Nanobody design against a Lactobacillus PTS enzyme IIA component

A valine on a target loop, surrounded by side chains of the starting nanobody, was the most distinctive residue of this site. The target was an enzyme IIA component of the Lactobacillus phosphotransferase system (PTS). All structures and binding outcomes here came from computer prediction, and none was measured in an experiment.

Target sequence: MTEELLKAESCFVLRAEDRADMFAQVYKKLLEQGLVAAGFLDQVVDREEDFPTGLASCNLAPDLPNLAFPHTEGCFVKEQRVVPIKLLAPVSFKSMVDPSRELPVGFCFMLLDQKADGQAELLARTMTFLSQAEPAALSRIFAQTDPAGLYSALREEGF

Starting nanobody: QVQLQESGGGLVQAGGSLRLSCVASGRTDIILAVVWFRQAPGKERKFVAAIYGGGTSYAESVKGRFTISRDNAKNTVHLQMNSLKPEDTAVYYCHSILYDNFAGYWGKGTQVTVSS

Numbering ran sequentially along each chain, without an antibody scheme, and every mutation was in the binder. The valine, target Val97, met binder Val35, Ala50, Tyr52 and Ile97, while binder Leu32 and Phe47 touched the adjacent target Met96 and Asp98, respectively. In CDR3, Tyr99 lay along a target helix and Phe102 sat between that helix and nearby loops. Each round was compared with the working design, the best so far.

Round 1. Asn101→Asp weakened predicted binding. This CDR3 asparagine had only grazed target Arg47 and Phe51, and the variant could not be placed reliably. An acid near an arginine might have seemed favorable, so the contacts did not explain the loss. Asn101 stayed.

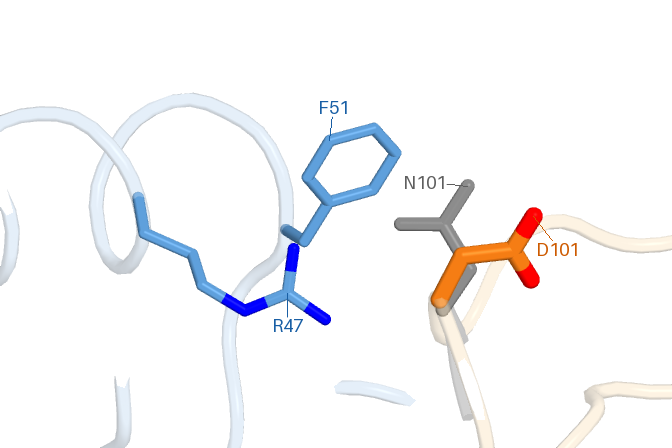
Asn101→Asp near target Arg47 and Phe51, with the old side chain gray, the new one orange and target residues blue. Throughout, dashed lines are the polar contacts of just the one model drawn; the text follows the consensus of the predictions, so the two can differ.

Round 2. With Tyr99→Leu, predicted binding was weaker. The tyrosine had rested against target Ala120, Leu123 and Ala124, whereas the leucine variant had no dependable pose. Small alanines leave a shallow helix face, which a broad ring probably covered better than a branched side chain. Tyr99 was kept.

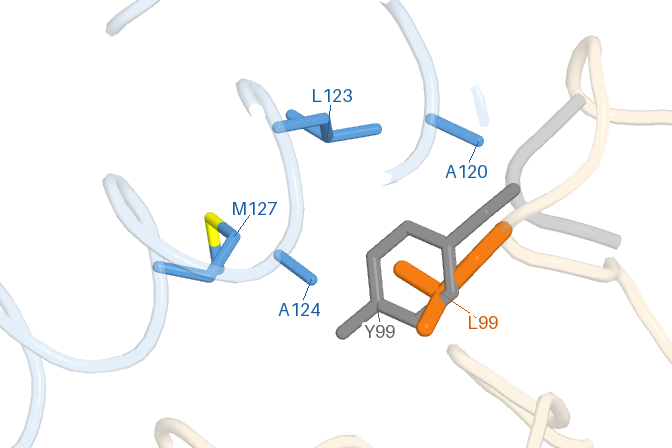
Tyr99→Leu beside target Ala120, Leu123, Ala124 and Met127.

Round 3. Tyr99→Val/Ala103→Lys was predicted to weaken binding and was dropped. The binding mode became uncertain. Valine offered the target helix even less surface than leucine, although the charge added at CDR3 position 103, which had made no consistent contact, could also have contributed.

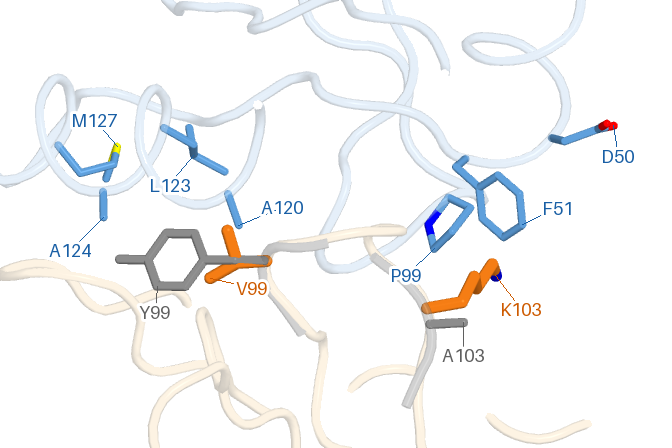
Tyr99→Val/Ala103→Lys with target Asp50, Phe51 and the helix from Ala120 to Met127.

Round 4. Gly55→Asn made predicted binding stronger. The CDR2 glycine had merely brushed target Asn59. Asparagine lay against target Ser57, Asn59 and Leu60, hydrogen-bonding to the backbone of Ala56 and to both backbone and side chain of Asn59. Its amide, both donor and acceptor, seemed well suited to this loop's exposed polar groups.
Elsewhere, binder Leu32 reached target Leu123, binder Ile97 reached target Met96, and binder Tyr52 gained a hydrogen bond to the target Ala56 backbone. This became the working design.

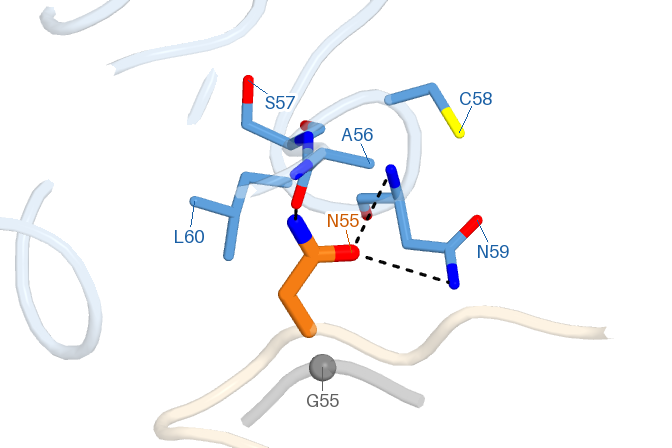
Gly55→Asn beside the target loop from Ala56 to Leu60.

Round 5. After Tyr99→Gly/Asn101→Arg, predicted binding was far weaker. No reliable pose remained, and the pair was discarded. Glycine removed a ring whose contacts now extended to target Met127, while arginine put a positive charge near target Arg47. Either could have been responsible.

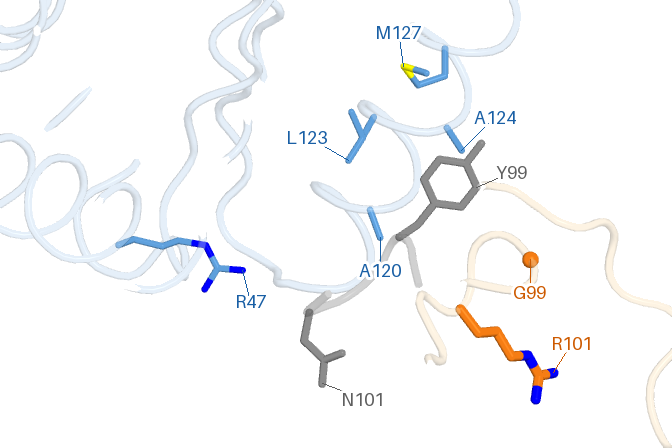
Tyr99→Gly/Asn101→Arg laid onto the earlier pose, with target Arg47, Ala120, Leu123, Ala124 and Met127.

Round 6. Asn55→Ser/Tyr99→Arg was predicted to weaken binding greatly. The variant could not be positioned with confidence and was rejected. Serine was probably too short to reproduce the asparagine's bonds to the target loop, and arginine brought charge to a nonpolar helix face, but their effects could not be separated.

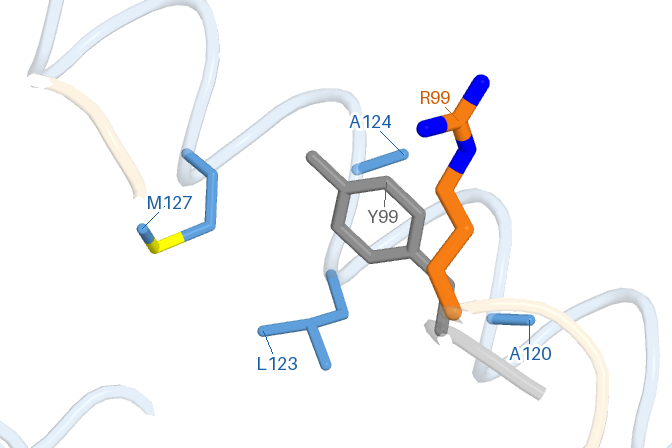
Tyr99→Arg laid onto the earlier pose, beside target Ala120, Leu123, Ala124 and Met127.

Round 7. Asn55→Pro left predicted binding much weaker. The pose became unreliable. Proline has no hydrogen-bond donor and restricts the backbone, so it probably gave up the bonds to target Ala56 and Asn59 and may have distorted CDR2. Asn55 was retained.

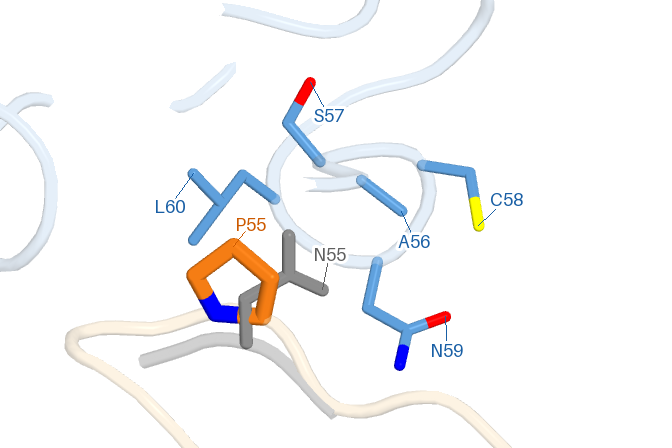
Asn55→Pro laid onto the earlier pose, beside target Ala56, Ser57, Asn59 and Leu60.

Round 8. For Tyr52→Trp/Phe102→Tyr, predicted binding was far weaker. Binder Tyr52 had touched target Leu55 and Val97 and bonded to the Ala56 backbone, while binder Phe102 had nestled among target Phe51, Thr53, His71, Met96 and Leu123. Either enlarged ring may have crowded its site. The variant lacked a credible pose and was set aside.

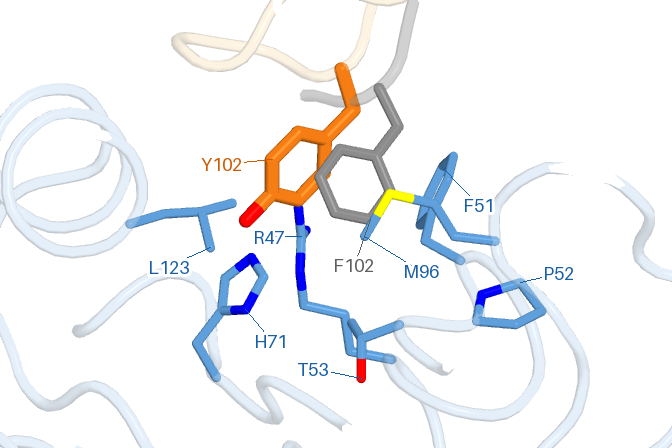
Phe102→Tyr laid onto the earlier pose, among target Phe51, Thr53, His71, Met96 and Leu123.

Round 9. Gly54→Met/Ile97→Leu sharply weakened predicted binding and was not kept. In CDR2, Gly54 had lightly touched target Leu60 and Ser131, and in CDR3, Ile97 had pressed against target Met96 and Val97. With no trustworthy pose, it was unclear whether methionine's length or leucine's different branching was at fault.

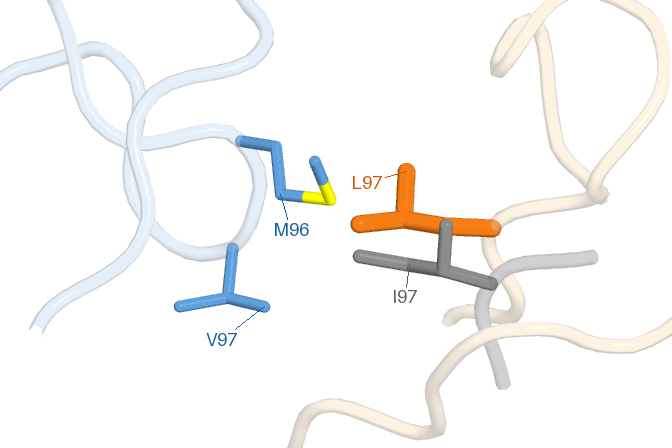
Ile97→Leu beside target Met96 and Val97.

Round 10. Ser57→Ala/Tyr99→Glu was predicted to make binding much weaker. Alanine removed the CDR2 hydroxyl that had hydrogen-bonded to target Arg101, and glutamate replaced the ring on the nonpolar target helix with a charge. Both were plausible costs. The pose was uncertain, and neither mutation was adopted.

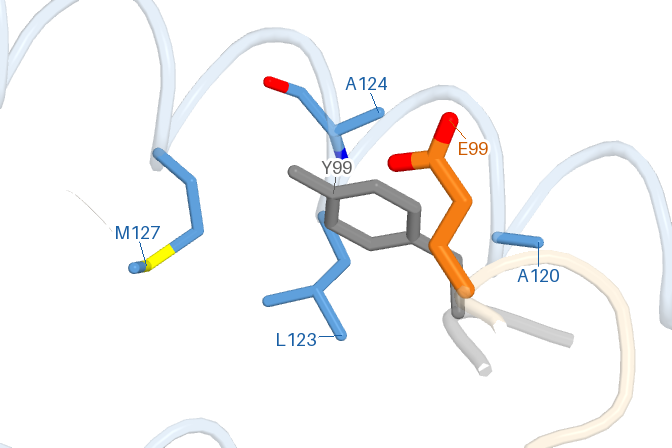
Tyr99→Glu laid onto the earlier pose, beside target Ala120, Leu123, Ala124 and Met127.

Round 11. With Ala33→Phe/Tyr52→Trp, predicted binding fell steeply. CDR1 Ala33 had only skimmed target Val97, which binder Tyr52 already covered, so larger rings may have overfilled the space. The variant had no reliable placement and was dropped. Trp52 had now appeared in two unfavorable pairs, which made it suspect without isolating it.

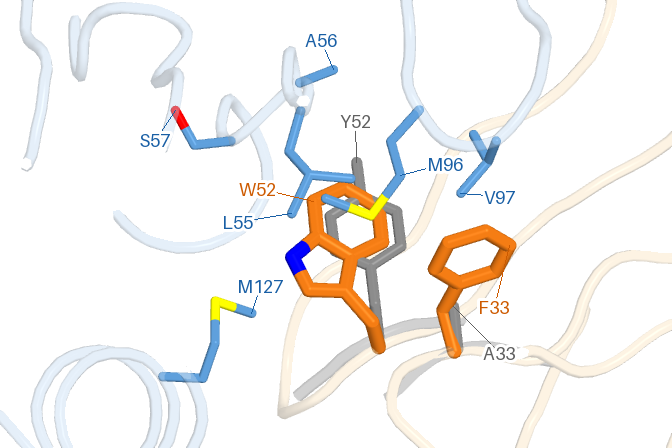
Ala33→Phe/Tyr52→Trp laid onto the earlier pose, near target Leu55, Ala56, Met96 and Val97.

Round 12. Asp100→Phe gave weaker predicted binding. This CDR3 aspartate had made only marginal contact with target Ala120, and the variant's pose was unresolved, so the contacts offered no explanation. Asp100 remained.

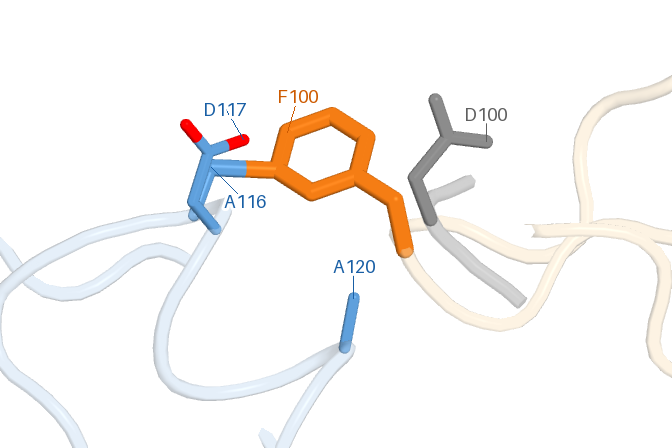
Asp100→Phe near target Ala116, Asp117 and Ala120.

Round 13. Asn55→Tyr/Phe102→Leu was predicted to strengthen binding. Tyr55 gave up the asparagine's bonds to target Ala56 and Asn59 but kept contact with Ser57 and Leu60. It also reached target Leu130, touching it and hydrogen-bonding to its backbone. A long ring with a polar tip apparently suited the span from loop to helix.
Binder Leu102 kept target Phe51 and gained Arg47, while losing Thr53, His71, Met96 and Leu123. Neither mutation could be credited alone, and both entered the working design.

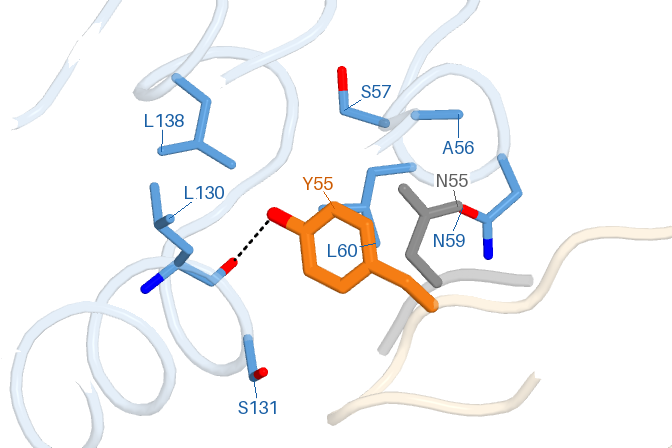
Asn55→Tyr among target Ser57, Asn59, Leu60, Leu130 and Ser131.

Round 14. Gly54→Val/Gly104→Asp made predicted binding far weaker. The backbone of binder Gly54 had by now formed a hydrogen bond to target Ser131, whereas Gly104 in CDR3 had no lasting contact. Replacing either glycine could have strained its loop, but no dependable pose showed which. The pair was rejected.

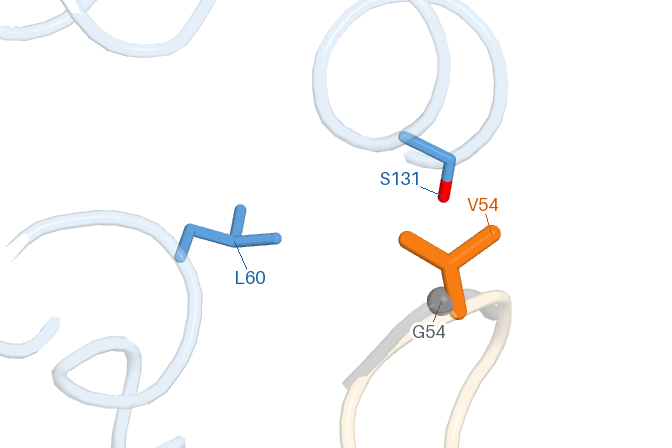
Gly54→Val laid onto the earlier pose, beside target Leu60 and Ser131.

Round 15. After Gly53→Leu/Ile97→Trp, predicted binding was much weaker. CDR2 Gly53 had sat at the fringe of target Ser131, and binder Ile97 had fitted against target Met96 and Val97. Added bulk at either place may have held the surfaces apart. The variant could not be placed confidently and was abandoned.

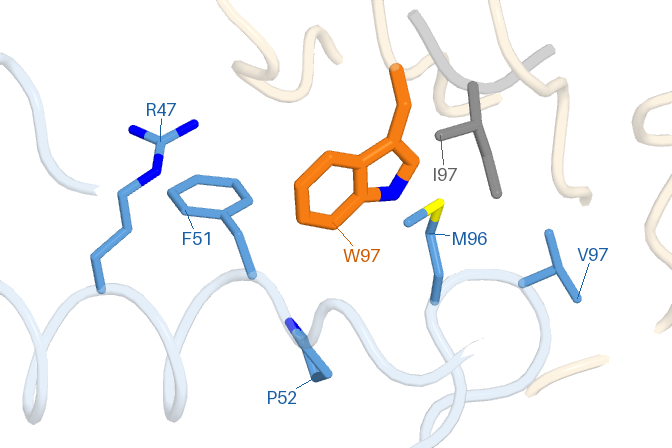
Ile97→Trp near target Phe51, Pro52, Met96 and Val97.

Round 16. Val34→Thr/Gly54→Val strengthened predicted binding. Binder Val54 traded the backbone hydrogen bond to target Ser131 for one to target Asn59, and its compact nonpolar side chain settled against target Leu60 and Ser131. Binder Leu102 also regained target Met96. CDR1 position 34 made no consistent contact before or after.
Since Val54 was also present in round 14, either Asp104 had probably been harmful there or Thr34 helped indirectly here. Both mutations joined the working design.

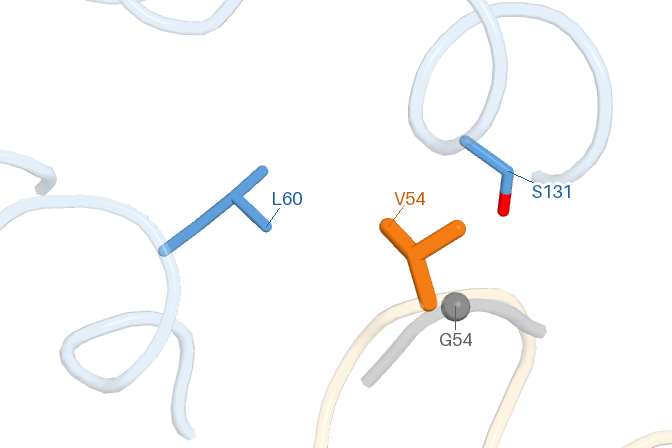
Gly54→Val beside target Leu60 and Ser131.

Round 17. Ser57→Tyr was predicted to weaken binding severely. The serine was by then only glancing off target Ala56, while tyrosine lay against it and hydrogen-bonded to its backbone. However, binder Leu32 lost target Leu123, binder Tyr52 lost target Val97, and binder Val54 lost target Leu60. The ring seemed to gain its local contact by shifting the wider interface, and Ser57 was kept.

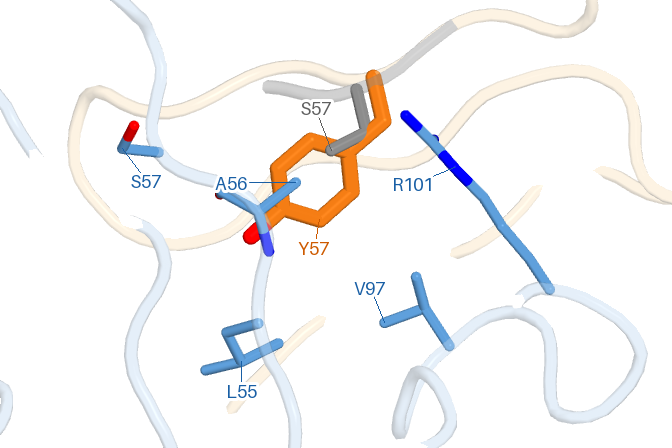
Ser57→Tyr near target Leu55, Ala56, Val97 and Arg101.

Round 18. With Tyr55→Ser, predicted binding was far weaker. The pose lost its reliability. Serine kept a hydroxyl but probably could neither reach the target Leu130 backbone nor replace the ring's contacts with target Ser57, Leu60 and Leu130. Tyr55 stayed.

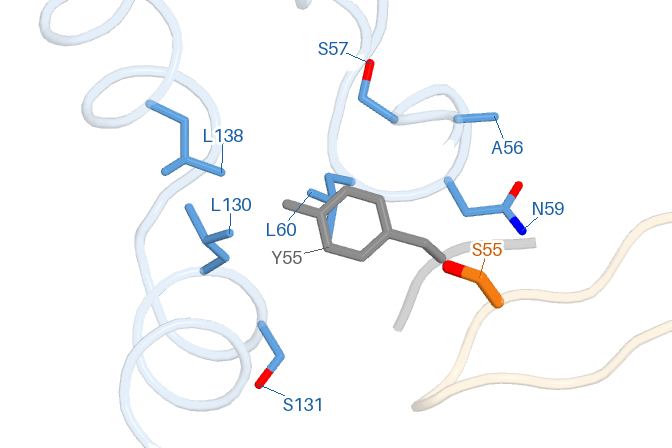
Tyr55→Ser among target Ser57, Leu60, Leu130 and Ser131.

The best design overall came from round 16 and carried Val34→Thr/Gly54→Val/Gly55→Tyr/Phe102→Leu. Its predicted binding was far stronger than that of the start, and its interface was modelled with confidence.

Final nanobody: QVQLQESGGGLVQAGGSLRLSCVASGRTDIILATVWFRQAPGKERKFVAAIYGVYTSYAESVKGRFTISRDNAKNTVHLQMNSLKPEDTAVYYCHSILYDNLAGYWGKGTQVTVSS

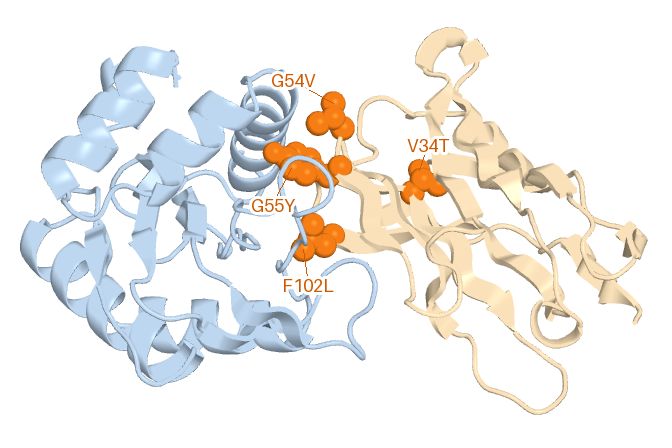
The whole final complex, with the target pale blue, the binder pale orange and side chains that differ from the start as orange spheres.

The predictions favored a close nonpolar fit around target Met96 and Val97, supplied by binder Leu32, Val35, Phe47, Ala50, Tyr52 and Ile97. They favored tyrosine at binder position 99, covering the target helix from Ala120 to Met127. Nearby, binder Leu102 met target Phe51 and Met96, and the neutral amide of binder Asn101 bonded to target Arg47.

All the predicted gains included a mutation in CDR2, facing the target loop from Ala56 to Leu60. Binder position 55 did best with a side chain able both to reach the target and to hydrogen-bond: asparagine to the loop or, in the best design, tyrosine across to Leu130. Compact Val54 covered target Leu60, while binder Tyr52 and Thr56 bonded to target Ala56 and Asn59, respectively.

The predictions disfavored serine or proline at binder position 55, leucine at 99, tyrosine at 57, phenylalanine at 100 and aspartate at 101. On the less certain evidence of paired mutations, they also argued against small or charged residues at 99, aspartate at 104, and extra bulk at 33, 52, 53 or 97.